# Designing a nanobody against a DUF4145 domain-containing protein

The target is a DUF4145 domain-containing protein from Monodopsidaceae.

Target sequence: MVKLGAAIAAIFKFLTSPTYAKNDYELAIKTSKDLEHLLEQEWGADGKGLHEKITWVQHSDSPLPDDLMRRMRFLATIRNKLIHDITYTRIEDRARFIETFERSKRELHAILVKRGKKPGPDCAIM

Starting nanobody, numbered sequentially like the target: QVQLVESGGGLVQAEGSLRLSCLVSGDVSFDLAMGWYRQAPGKQREFVARITRSGILNYADSVRGRFTISKDNSKKTLYLQMGSLQPEDTAVYYCRLSSNGSYWGQGTQVTVSS

Structure prediction before any mutation:
């Protein structure tokens, strides 16, 4: 049984209350932080932001599929516009943003599930 | 203040074995991703092995089958068991902890003589 992360588990039940922040700045920051943490901890990514971490992984021994990287860079670009462009104050297509984040996270987790079939420290590791 | 201290390096003959240790001290979670990198003279630092937060092991192709990464949570120590060592494995080996960036140890020299 695949257990989704706490943030993703709430997405599982669309009839419960919304799980994403209504404020677009908060949404963009939290989703980027979630992806950054996953890349850092599962791919060894380094760098100050999501774009930089994607680039780290791109040049690593285990690069990600191009489409997945493009989707994550789309999210990173929107977050950076909200933070740095005084004229960019909202996410134009919030539903597309959320769907892109969810798709990206699903794809990352699917890659990890495939890699998890190899021995780890908790599985009588060789 | 987080510190990573490598030990266990030295001079070893080709086909020999060494076990590197990395002791982590300071206020940091030990369930985070950790790994080993190495840097030979005149070369860029390269990835050797990683144990991810989820427990997945990754190895560079050049060491797969010869090196084993593991950790001991009770001792807050990361290990690299190196077997079938070759002169090409000669390098300074660095321990890395991933926590909002990277913490690096000082490195330990491994020299493999032919």
């Amino acid at each position: 049984m695949v257990k989704l992360g706490a943030a993703i588990a709430a997405i599982f039940k669309f009839l419960t209350s919304p799980t994403y922040a209504k404020n677009d700045y908060e949404l963009a920051i939290k989703t980027s932080k979630d992806l950054e943490h996953l890349l850092e901890q599962e791919w060894g990514a380094d760098g100050k932001g999501l774009h930089e971490k994607i680039t780290w992984v791109q040049h690593s021994d285990s690069p990600l599929p191009d489409d997945l990287m493009r989707r994550m860079r789309f999210l990173a670009t929107i977050r950076n516009k909200l933070i740095h462009d005084i004229t960019y104050t909202r996410i134009e297509d919030r539903a597309r943003f959320i769907e892109t984040f969810e798709r990206s996270k699903r794809e990352l987790h699917a890659i990890l599930v495939k890699r998890g079939k190899k021995p780890g420290p908790d599985c009588a590791i060789m | 203040q987080v510190q990573l201290v490598e030990s266990g390096g030295g001079l070893v003959q080709a086909e020999g074995s060494l076990r590197l240790s990395c002791l982590v001290s300071g206020d940091v979670s030990f369930d985070l991703a950790m790994g080993w990198y190495r840097q030979a003279p005149g070369k860029q630092r390269e990835f050797v092995a990683r144990i991810t937060r989820s427990g997945i092991l990754n190895y560079a192709d050049s060491v797969r089958g010869r090196f084993t990464i593991s950790k001991d949570n009770s001792k807050k120590t990361l290990y690299l068991q190196m077997g079938s060592l070759q002169p090409e494995d000669t390098a300074v080996y660095y321990c890395r902890l991933s926590s909002n960036g990277s913490y690096w140890g000082q490195g330990t020299q491994v020299t493999v003589s032919s």

Every structure and effect on binding described here comes from computation, not experiment.

## Mutant 1

The binder's R50 rests against target G44, T52 hydrogen-bonds to E42, and S98 touches E40 and Q41. How would binding shift with R50->G + T52->S + S98->G?

It would likely weaken sharply, and no reliable pose emerges. All three mutations trim side chains, plausibly removing too much contact surface.

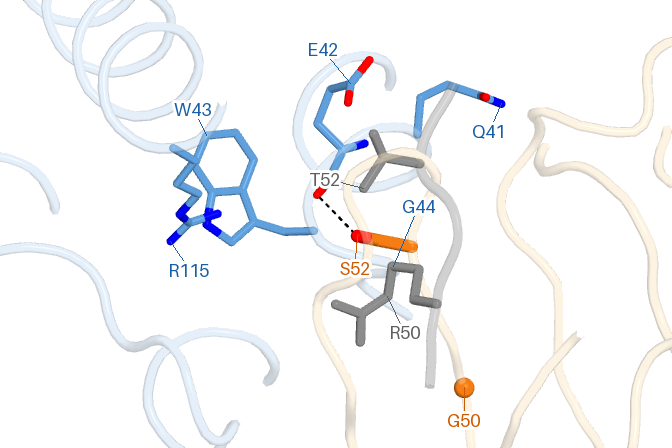
R50->G and T52->S near target E42, G44 and R115, with old side chains gray, new ones orange and target residues blue. In every panel, a dashed line is a polar contact in that particular model; the text goes by what most predictions agree on, which may be fewer bonds.

## Mutant 2

Binder I51 has no steady target contact, T52 holds E42, and the backbone of S99 bonds to E40. Is predicted binding weaker or stronger with I51->P + T52->S + S99->A?

Much weaker, with no dependable pose. Proline may distort the start of CDR2, though the other mutations could contribute.

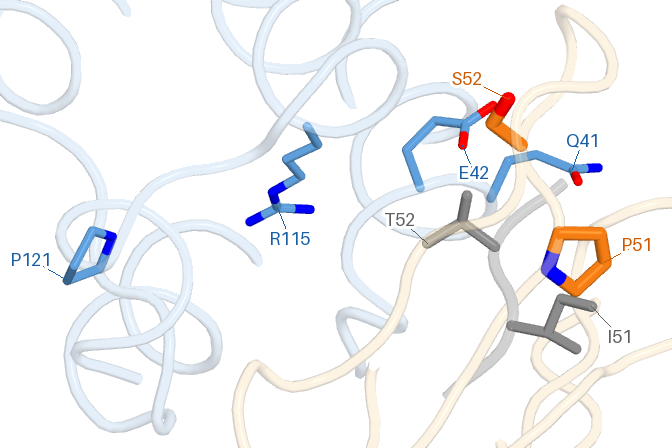
I51->P and T52->S near target Q41, E42 and R115.

## Mutant 3

In CDR2, R53 hydrogen-bonds to target H37 and the Q41 backbone, S54 to E42, and N58 to R115. Up, down or flat: predicted binding after R53->P + S54->K + N58->H?

Far down, and the binder's placement is uncertain. Proline lacks a backbone NH and lysine is much longer than serine, so either might disrupt these bonds.

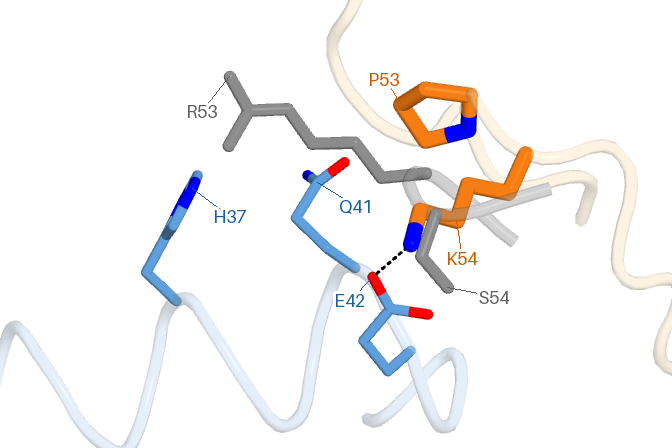
R53->P and S54->K beside target H37, Q41 and E42.

## Mutant 4

Binder I56 lies against target L112, R115 and G116, N58 bonds to R115, and S98 sits against E40. Does I56->V + N58->Y + S98->I reduce predicted binding?

Yes, greatly, leaving no trustworthy pose. Tyrosine and isoleucine may crowd sites that held small polar residues.

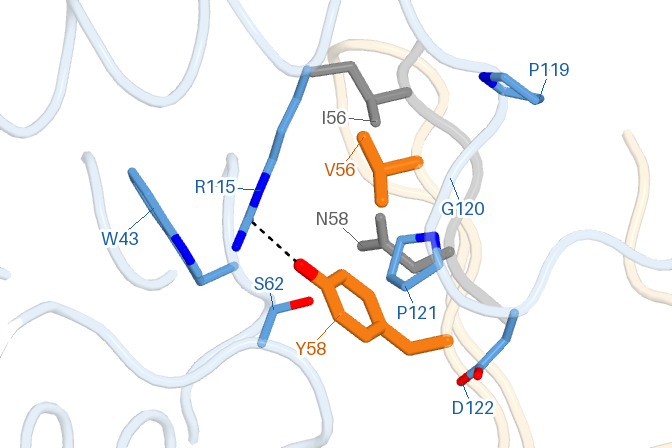
I56->V and N58->Y near target W43, R115 and P121.

## Mutant 5

Binder S54 bonds to target E42, R96 to the backbone of loop residues G44 and A45, and the G101 backbone to E40. True or false: S54->N + R96->K + G101->D would boost predicted affinity.

False; it falls steeply, and no convincing pose is found. Lysine cannot reproduce arginine's spread of hydrogen bonds, and aspartate adds negative charge near E40; either could matter.

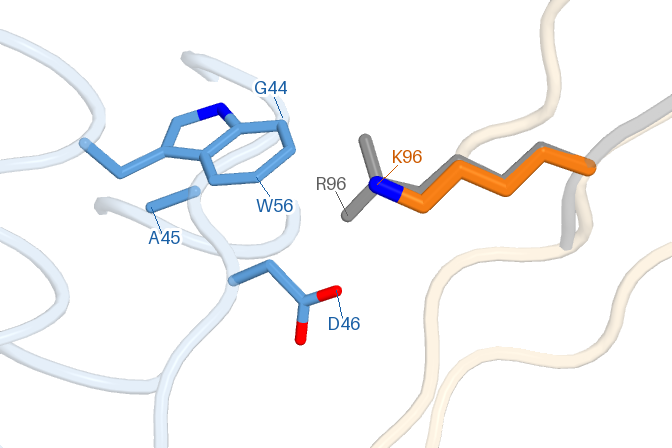
R96->K, overlaid on the earlier pose, near target G44, A45 and D46.

## Mutant 6

Binder R53 contacts target H37 and Q41, G55 has no steady partner, and I56 covers L112, R115 and G116. How would binding shift with R53->A + G55->E + I56->G?

It would probably strengthen, making this the best design so far. A53 keeps the backbone bond and packing with Q41 but loses H37, while neither E55 nor G56 touches the target steadily. These contacts do not explain the gain, but they suggest the R53 and I56 side chains are dispensable here.

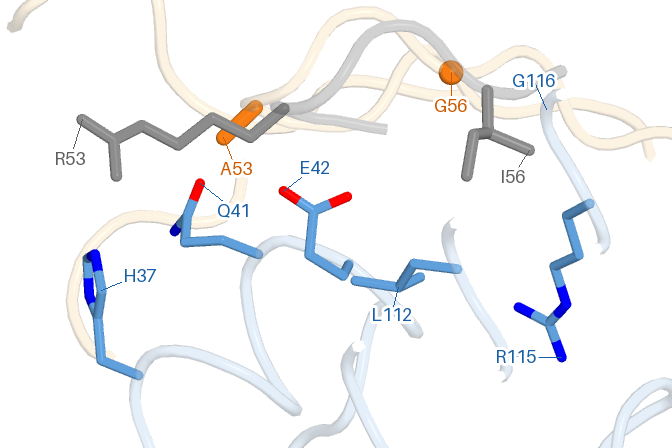
R53->A and I56->G with target H37, Q41, L112 and R115.

## Mutant 7

In this new design, R50 leans on target W43 and G44, R96 bonds to the G44 backbone, and G101 to E40. Is predicted binding weaker or stronger with R50->D + R96->L + G101->E?

Much weaker, without a settled pose. Losing two arginines and adding two acids probably suits the acidic stretch from E40 to D46 poorly.

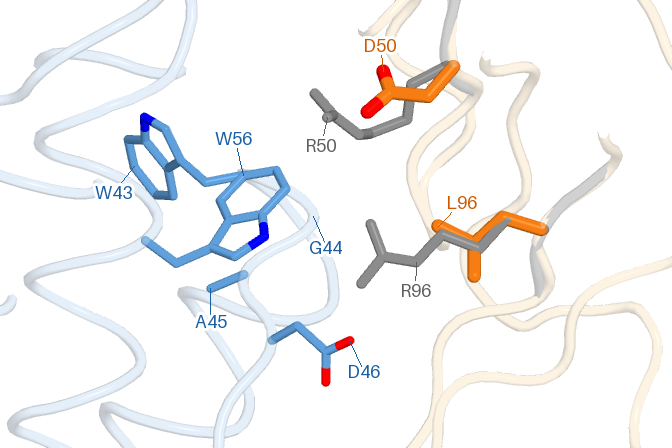
R50->D and R96->L, overlaid on the earlier pose, near target W43, G44 and D46.

## Mutant 8

Binder R50, lying against target W43 and G44, now changes alone. Up, down or flat: predicted binding after R50->K?

Far down, with no credible pose. Lysine keeps the charge, so arginine's flat guanidinium group probably provides packing that lysine, like glycine and aspartate, cannot.

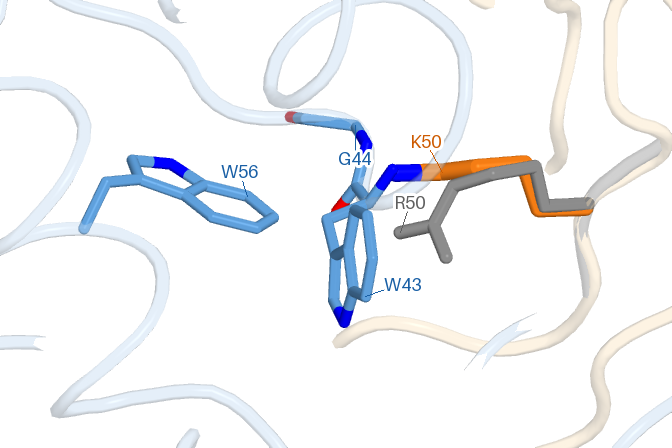
R50->K, overlaid on the earlier pose, near target W43, G44 and W56.

## Mutant 9

Binder N58 now only grazes target E42, R96 bonds to the G44 backbone, and S99 brushes E40 and Q41. Does N58->H + R96->V + S99->H reduce predicted binding?

Yes, greatly. The binder adopts a different pose, where H99 hydrogen-bonds to target D61 and neither H58 nor V96 has a steady partner. Losing the R96 anchor is a plausible cause, though it is not tested alone.

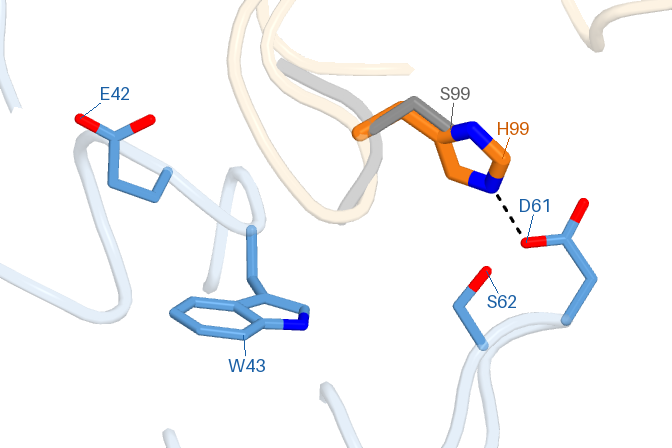
S99->H near target W43, D61 and S62, with the old binder overlaid on the new pose.

## Mutant 10

Binder T52 both touches and hydrogen-bonds to target E42. True or false: T52->L would boost predicted affinity.

False; it drops a long way. L52 presses against E42 and W43 but cannot make the hydrogen bond, and the pose shifts. Binder R96 trades its G44 bond for a salt bridge with D46, while S102 loses its D46 bond. The site seems to need a compact side chain with a hydroxyl, although serine's poor showing in two combinations leaves threonine the only supported choice.

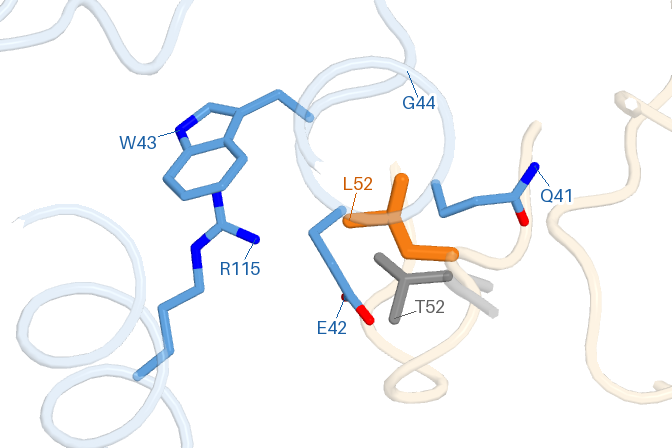
T52->L beside target E42, W43 and G44.

## Mutant 11

Binder A53 holds target Q41, G56 has no steady contact, and N58 skims E42. How would binding shift with A53->R + G56->I + N58->D?

It would probably strengthen, giving a new best design so far. R53 regains H37, I56 again covers L112, R115 and G116, and D58 forms a salt bridge with R115. The acid may also ease repulsion between target R115 and binder R50, which are close again. The three mutations share the credit, and only G55->E + N58->D now separate this design from the start.

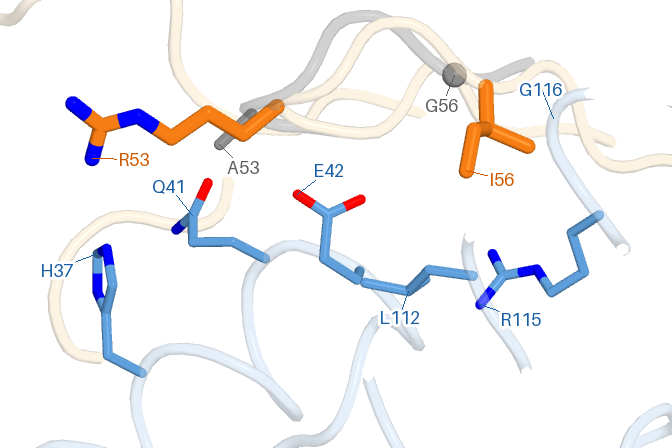
A53->R and G56->I with target H37, Q41, L112 and R115.

## Mutant 12

In CDR3, S102 hydrogen-bonds to target D46. Is predicted binding weaker or stronger with S102->A?

Weaker. A102 hardly reaches D46, and although binder R96 gains a salt bridge there, that apparently does not replace the hydroxyl's bond.

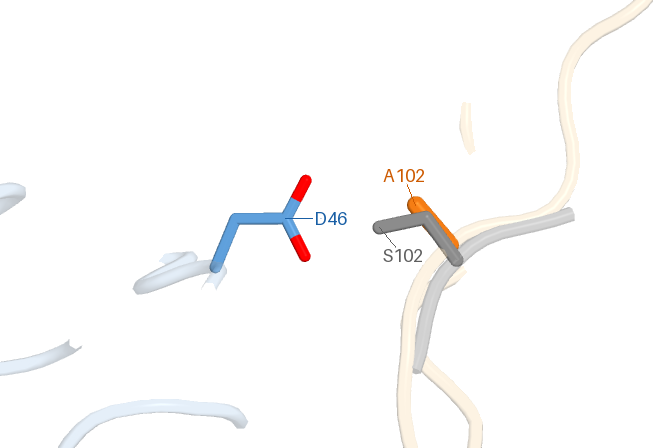
S102->A beside target D46.

## Mutant 13

Binder R53 holds target H37 and Q41, S54 bonds to E42, and the N100 backbone bonds to E40. Up, down or flat: predicted binding after R53->H + S54->K + N100->F?

Far down, with the pose unresolved. Every mutant replacing S54 fares badly, hinting that its small hydroxyl side chain suits E42, but each carries other mutations too.

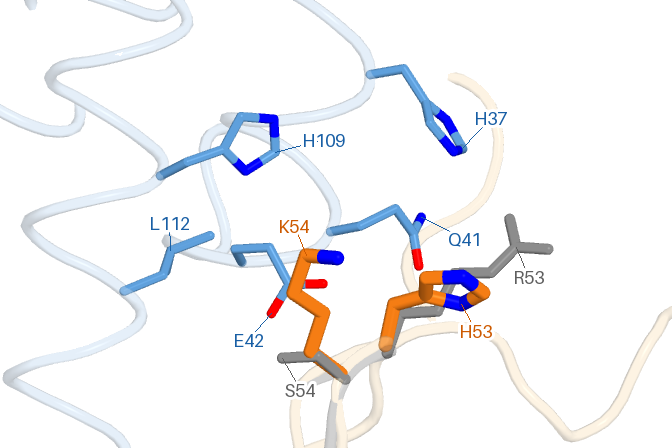
R53->H and S54->K near target H37, Q41 and E42.

## Mutant 14

In CDR1, L32 rests on target Q41. Does L32->R reduce predicted binding?

No, it increases it, and this becomes the best design so far. R32 still rests on Q41, and the new contacts appear elsewhere: binder R53 reaches target F14, S54 reaches A7, and R96 forms a salt bridge with D46. Arginine may help indirectly, by adjusting how the binder sits or by complementing the nearby acids.

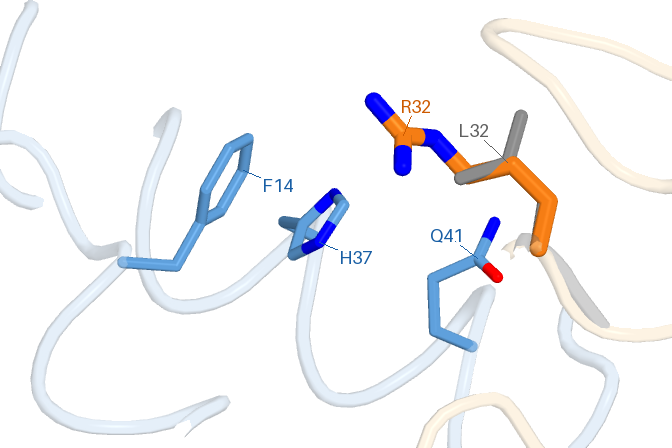
L32->R near target F14, H37 and Q41, with the old binder overlaid on the new pose.

## Mutant 15

Binder A33 touches target Q41 and bonds to it through its backbone. True or false: A33->P would boost predicted affinity.

False; it stays about level, so A33 is kept. Proline keeps the packing but loses the bond. Binder R50 moves from G44 to W43 and F47 meets target D61, while R32 leaves Q41 and R53 leaves F14. Gains and losses seem to cancel.

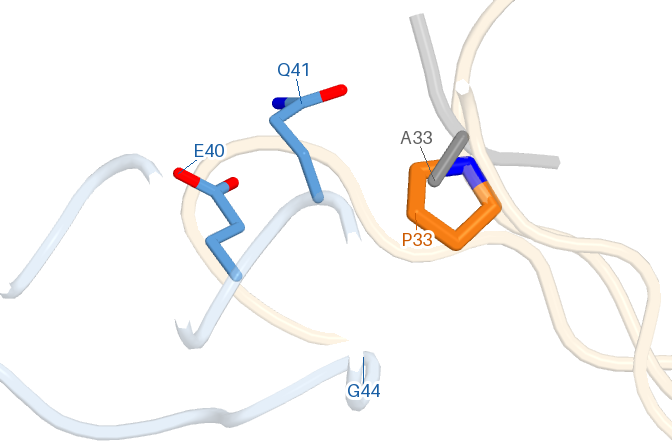
A33->P near target E40, Q41 and G44.

## Mutant 16

Binder R32 lies against target Q41. How would binding shift with R32->H?

It would likely weaken. H32 still touches Q41, but binder R53 loses I11, F14 and H37. Since leucine, arginine and histidine all reach Q41, arginine's advantage may lie in helping to position R53.

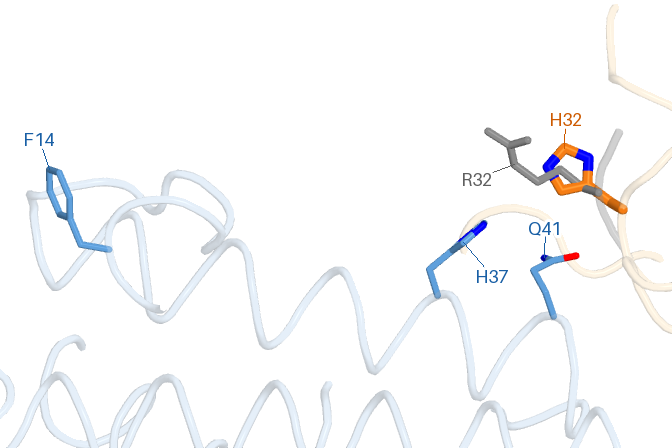
R32->H near target F14, H37 and Q41.

## What the target wants

The best design overall is mutant 14, which carries L32->R + G55->E + N58->D. It has a confidently modelled interface and is predicted to bind far better than the start.

Final sequence: QVQLVESGGGLVQAEGSLRLSCLVSGDVSFDRAMGWYRQAPGKQREFVARITRSEILDYADSVRGRFTISKDNSKKTLYLQMGSLQPEDTAVYYCRLSSNGSYWGQGTQVTVSS

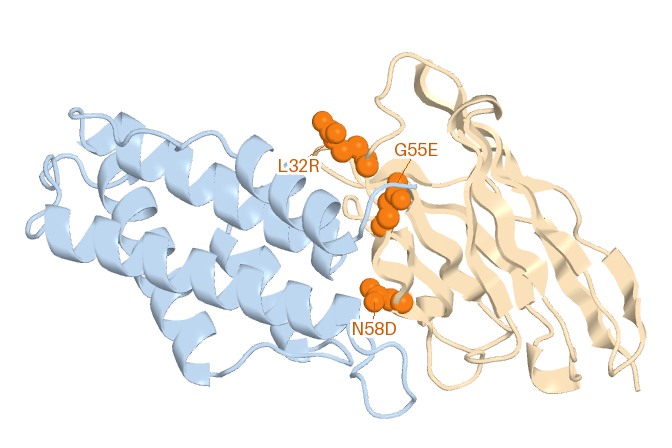
The whole final complex, with the target pale blue, the binder pale orange and side chains that differ from the start as orange spheres.

The predictions favor a binder that grips the target's E40 to D46 stretch, where a helix ends in a loop. Binder T52 and S54 offer small hydroxyl side chains to E42, and S102 offers one to D46. The backbones of A33, R53 and S98 bond to Q41, and those of N100 and G101 to E40. Arginine is preferred at 50, against G44, and at 96, where it bonds to G44 and pairs with D46.

Around this core, the predictions favor arginine at 32 and a combination of R53 against I11, F14 and H37, hydrophobic I56 against L4 and L112, and acidic D58 opposite R115. E55 is retained without a demonstrated role.

They argue against lysine at 50, leucine at 52, alanine at 102 and histidine at 32, each tested alone. Replacing S54 or R96, putting proline in CDR2, and adding an acid at 101 also look unfavorable, though only on the evidence of combined mutations.